# Designing a nanobody against an ANTAR domain protein

The target is an ANTAR domain-containing protein from Pseudonocardia.

Target sequence: MPDDLDPSRPDEASRESALLERVEQLETALRSRPAIEQAKGMIMMVHRCDDEQAFRVLIAVSQSSNRKLREVAGEIVAALPADKPLPPDIAAAFDNEVRRLQAAERALDS

Starting nanobody, numbered sequentially along the chain: QVQLQESGGGLVQAGGSLRLSCAASGNTFGFKTMGWYRQAPGKEREFVAAIGRGGDTEYADSVKGRFTISRDNAKNTVYLQMNSLKPEDTAVYYCASHWGRYWGQGTQVTVSS

All structures and binding outcomes here are computed predictions, not measurements.

## CDR2 and its neighbouring loops

Trial 1 makes Y59P in the binder's CDR2, where the tyrosine only grazes target P88. The variant scores below the starting design, which remains the incumbent. No reliable pose emerges, perhaps because proline, lacking an amide hydrogen, disturbs the local backbone.

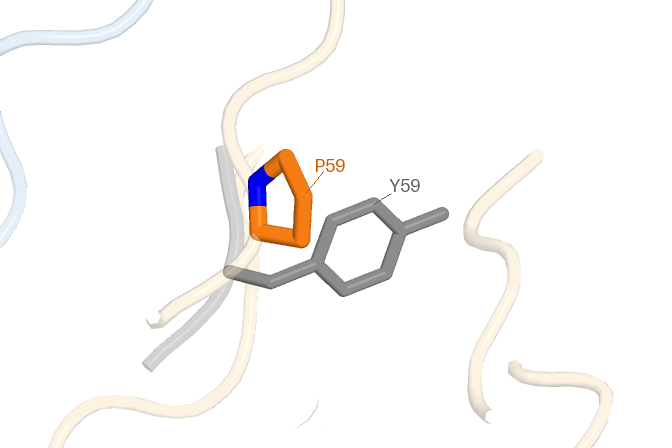
Y59P, with the old side chain gray and the new one orange; target residues, blue in close-ups, are too distant to appear here. These views use one predicted model apiece and draw its polar contacts as dashes; the text follows the consensus of the predictions, so the two can differ.

Trial 2 tests T57S at a CDR2 threonine that brushes target P85. Predicted binding is about the same, and the incumbent stays. Serine keeps the faint contact, suggesting that the lost methyl group contributes little.

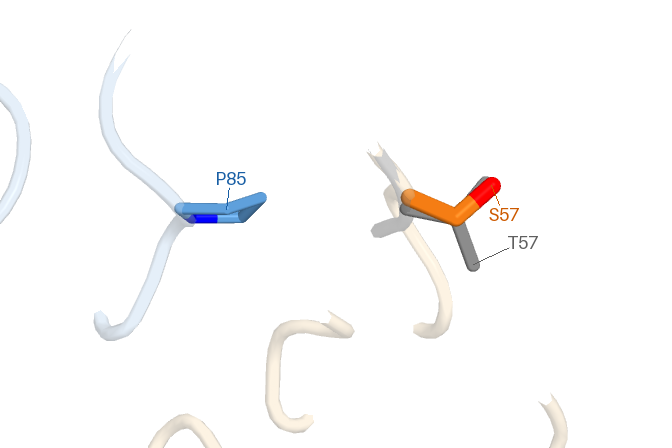
T57S beside target P85.

Trial 3 combines R53F in CDR2 with H98I and R101Y in CDR3. Binder R53 forms a salt bridge and backbone hydrogen bonds with target D83, and H98 rests against target V46. Binder R101 lies near the like-charged target R48 and makes a backbone hydrogen bond to target Q102. The variant scores far below the incumbent and has no dependable pose. Losing the salt bridge is a plausible cause, but the three effects cannot be separated.

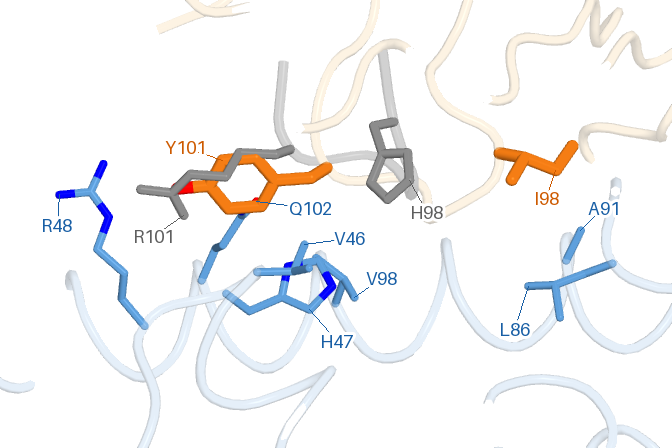
R101Y and H98I with target residues including V46, R48 and Q102.

In trial 4, A50S changes a CDR2 alanine that sits against target P85. The variant scores level with the incumbent and is not kept. Serine touches the proline more lightly, apparently at little cost.

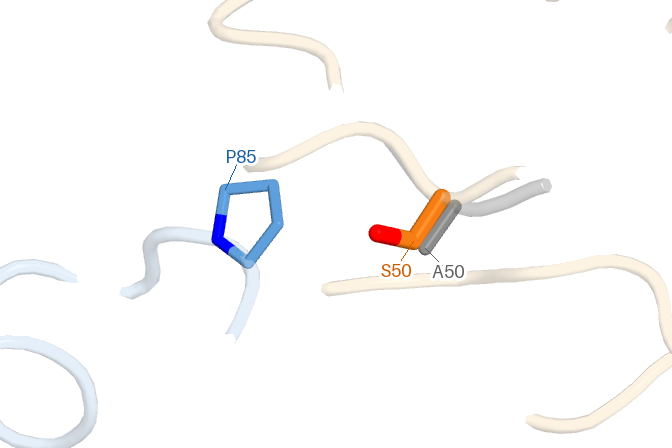
A50S next to target P85.

Trial 5 brings together T33W, D56E and R101F. Binder T33, in CDR1, hydrogen bonds to target D83, while D56, in CDR2, lies against target K84 and P85 and pairs with the lysine's charge. Binder R101 still sits near target R48 and Q102. Predicted binding is far worse, with no trustworthy pose. Tryptophan may crowd the site where threonine hydrogen bonded, though the other substitutions could also be responsible.

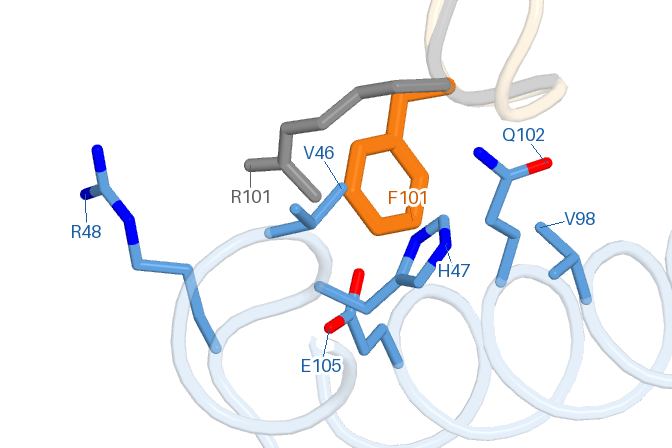
R101F, laid onto the incumbent's pose, near target V46, H47, R48 and Q102.

Trial 6 makes G52I, Y59F and G100M, all at binder positions with only glancing contacts: G52 with target D83, K84 and P85, Y59 with target P88, and G100 with target D95, V98 and Q102. The combination falls far below the incumbent and cannot be placed with confidence. Either glycine may provide clearance or a backbone shape that a larger residue cannot.

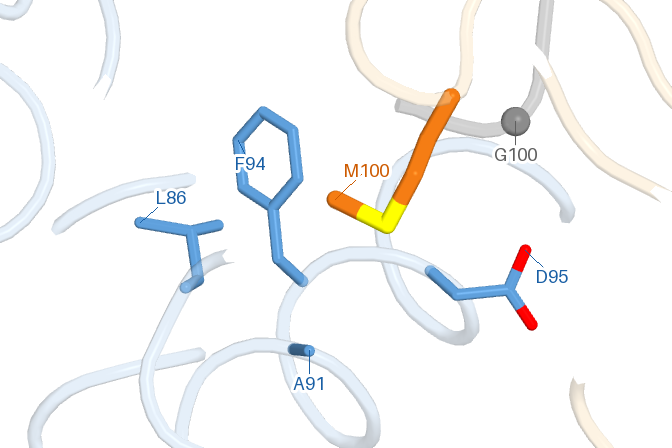
G100M with target L86, A91, F94 and D95.

## CDR3 and the surface around target V46

Trial 7 makes R101E alone, reversing the charge of the arginine that neighbours target R48 and hydrogen bonds to target Q102. This variant is predicted to bind far better and becomes the incumbent. E101 now rests on target V46, while binder H98 gains packing against target P85 and L86 and a hydrogen bond to the L86 backbone. No salt bridge to R48 appears, so the gain probably reflects relief of charge repulsion and a better seated CDR3. R101Y and R101F also removed the charge, but their companion substitutions may have masked any benefit.

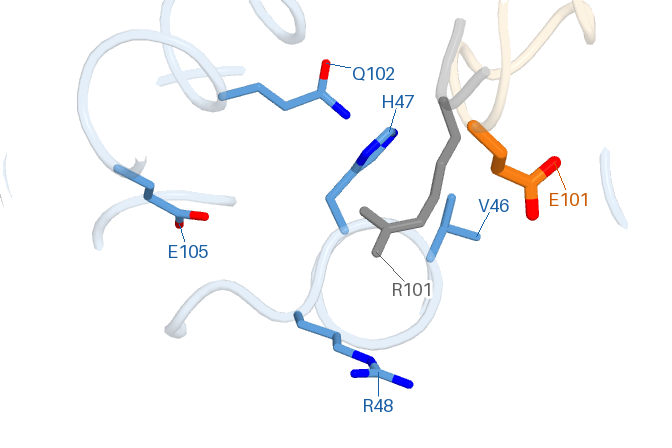
R101E near target V46, H47, R48, Q102 and E105.

Trial 8 adds I51L, W99F and E101P. Binder I51, in CDR2, has no consistent target contact, and E101 leans on target V46. Binder W99 covers a hydrophobic patch of target I76, A79, L80, L86 and F94, with a backbone hydrogen bond to target H47. The variant scores above the incumbent and replaces it, carrying all three substitutions forward.

F99 keeps the hydrogen bond and all of the patch except I76. L51 grazes target P85, and P101 grazes target V46 and H47. Elsewhere, binder A50 gains packing on target P85, and framework W103 gains packing on target H47 and a hydrogen bond to target D95, while binder T33 loses its packing on target K84. Proline may stiffen CDR3 in a useful shape, but no single substitution can take the credit. Position 101 evidently does not require a negative charge.

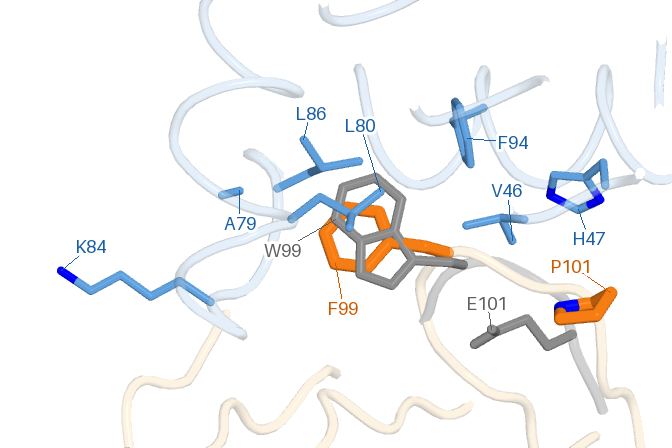
W99F and E101P with target V46, H47, A79, L80, L86 and F94.

## The target's D83 loop and the adjoining patch

Trial 9 alters CDR2 with A50W, G52L and R53K. Binder A50 rests on target P85, G52 skims target D83 to P85, and R53 holds target D83 through its salt bridge and backbone. The result scores far below the incumbent, without a credible pose. Lysine preserves the charge, so added bulk at 50 and 52 is a reasonable suspect, although arginine's particular shape may matter too.

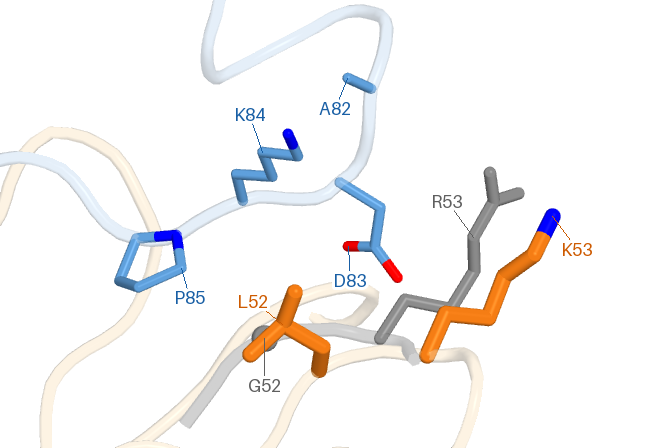
G52L and R53K beside target A82, D83, K84 and P85.

Trial 10 tests F99K, replacing the ring that covers target A79, L80, L86 and F94. Predicted binding is far worse, and no pose is reliable. Burying a charge against these nonpolar side chains is probably costly.

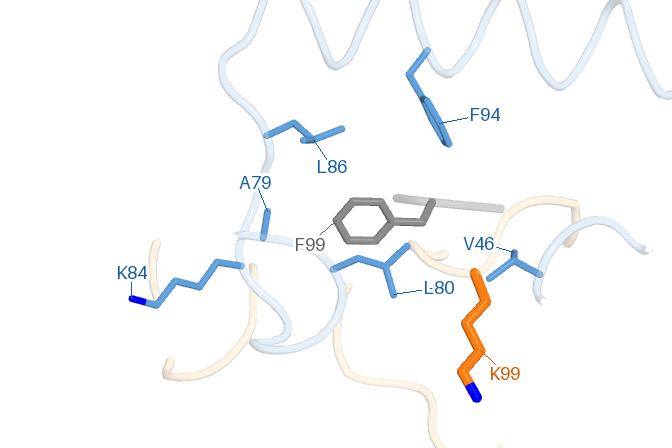
F99K, laid onto the incumbent's pose, with target A79, L80, L86 and F94.

Trial 11 combines R53G, H98L and F99I. Binder R53 pairs with target D83, and F99 occupies the hydrophobic patch. Binder H98 lies against target P85, L86 and A91 and hydrogen bonds to the L86 backbone. The variant scores far below the incumbent and lacks a convincing pose. It gives up a charge, a hydrogen-bonding side chain and an aromatic anchor together, so this cannot show whether isoleucine alone would serve at 99.

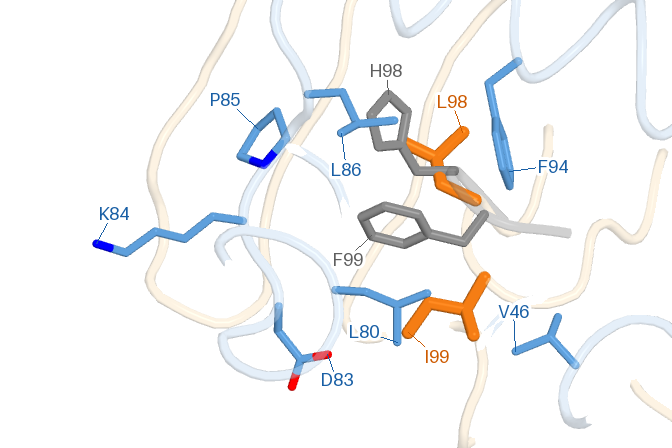
F99I and H98L, laid onto the incumbent's pose, near target L80, P85, L86 and F94.

Trial 12 isolates R53D at the binder arginine that bridges to target D83. It is predicted to bind far worse, again with no dependable pose. The likely reason is that two negative groups now face each other where opposite charges once paired.

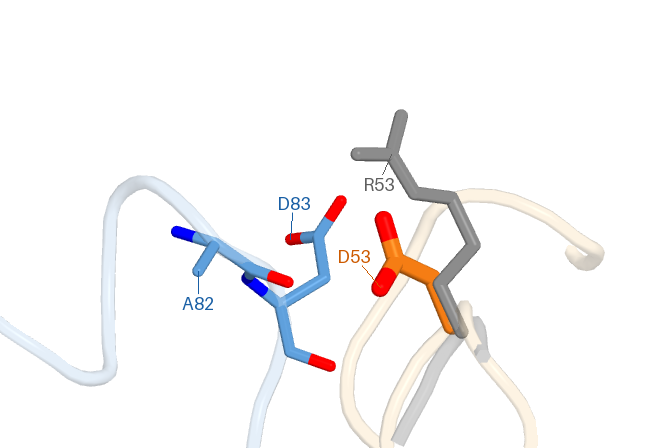
R53D, laid onto the incumbent's pose, beside target A82 and D83.

## The CDR3 loop and the edge of CDR2

Trial 13 makes G100L, where the binder glycine lightly touches target V46 and H47. The variant scores far below the incumbent. Leucine makes only the same faint contacts, while binder W103 loses its hold on target H47, D95 and V98. New hydrogen bonds from binder K32 and T33 to target D83 do not compensate. A side chain here seems to shift how the binder sits.

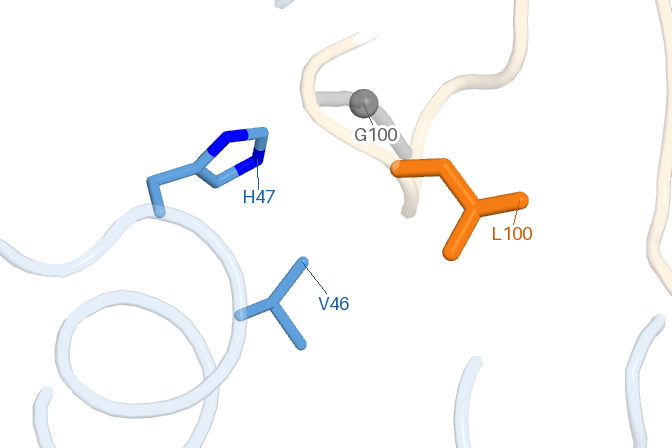
G100L near target V46 and H47.

In trial 14, F99G removes the side chain lying on target A79, L80, L86 and F94. Predicted binding is far worse, with no confident placement. Glycine introduces no charge, so together with F99K this suggests that the patch needs nonpolar bulk to cover it.

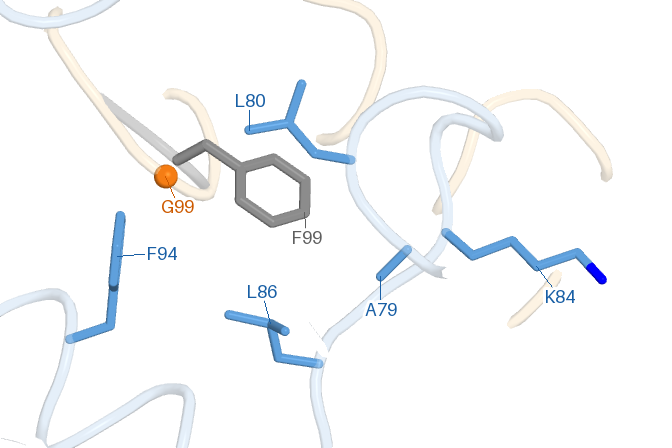
F99G, laid onto the incumbent's pose, with target A79, L80, L86 and F94.

Trial 15 tests D56G at the CDR2 aspartate that rests against target K84. The variant lands far below the incumbent and yields no trustworthy pose. One packing contact hardly explains so large a drop; lost charge attraction or a floppier loop may contribute.

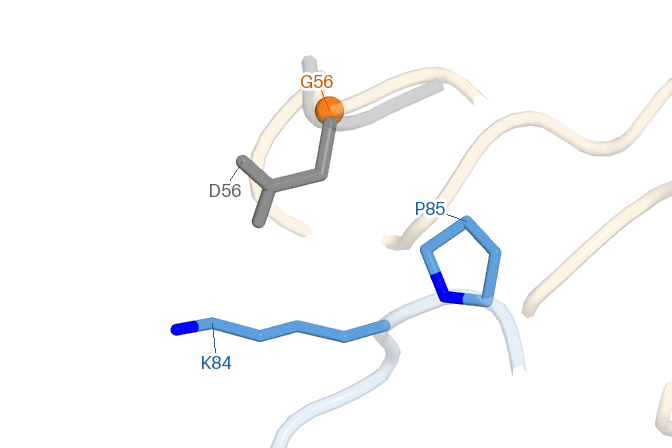
D56G, laid onto the incumbent's pose, beside target K84 and P85.

Trial 16 makes G100D at the glycine that skims target V46 and H47. It is predicted to bind far worse than the incumbent. Aspartate barely reaches those residues, and binder W103 again loses target H47, D95 and V98, while binder T33 gains hydrogen bonds to target D83 and packing on K84. Since a nonpolar and a charged residue cause the same losses, glycine's small size or backbone freedom is probably what matters.

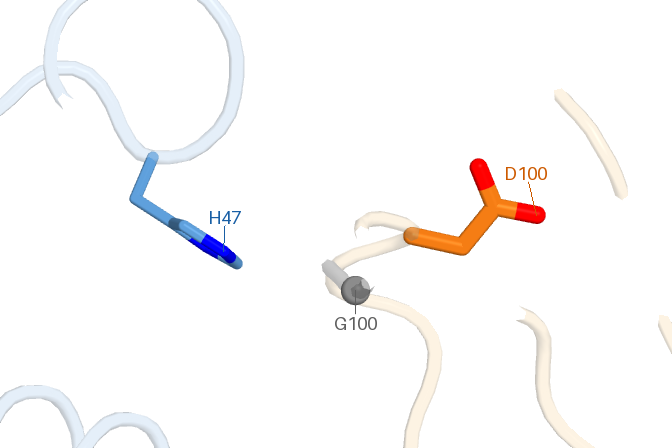
G100D near target H47.

## The whole interface

The best design is the incumbent from trial 8. It differs from the start by I51L, W99F and R101P, has a confidently modelled interface, and is predicted to bind far better.

Final sequence: QVQLQESGGGLVQAGGSLRLSCAASGNTFGFKTMGWYRQAPGKEREFVAALGRGGDTEYADSVKGRFTISRDNAKNTVYLQMNSLKPEDTAVYYCASHFGPYWGQGTQVTVSS

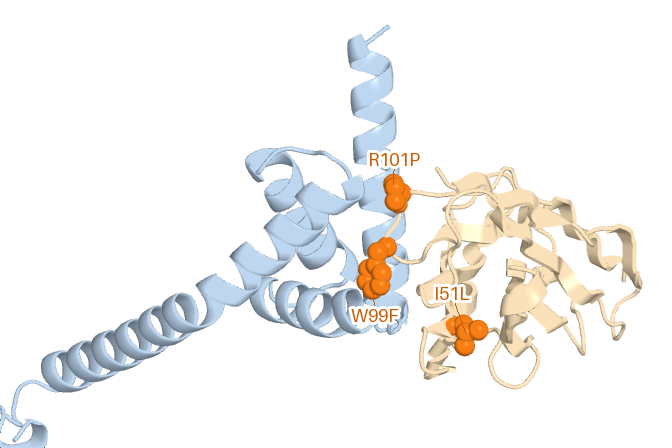
The final complex, with the target pale blue, the binder pale orange and the side chains that differ from the start as orange spheres.

The predictions favor an aromatic residue at binder position 99, covering target A79, L80, L86 and F94, followed by glycine at 100. At 101, near target R48, they favor glutamate or proline over arginine, though proline was tested only alongside other substitutions. Along the target's D83 to L86 loop, they favor arginine at 53 for the salt bridge and aspartate at 56 beside K84. Binder T33 and H98 hydrogen bond to that loop's backbone, although neither was changed alone. Framework Y37, R45, F47 and W103, never varied, complete the modelled interface along the target helix from P88 to Q102.

Serine is tolerated at 50 and 57 without a predicted gain. The predictions disfavor an acid at 53, lysine or glycine at 99, a side chain at 100, glycine at 56 and proline at 59. Bulky residues at 33, 50 and 52 also warrant caution, though that evidence comes only from combined substitutions.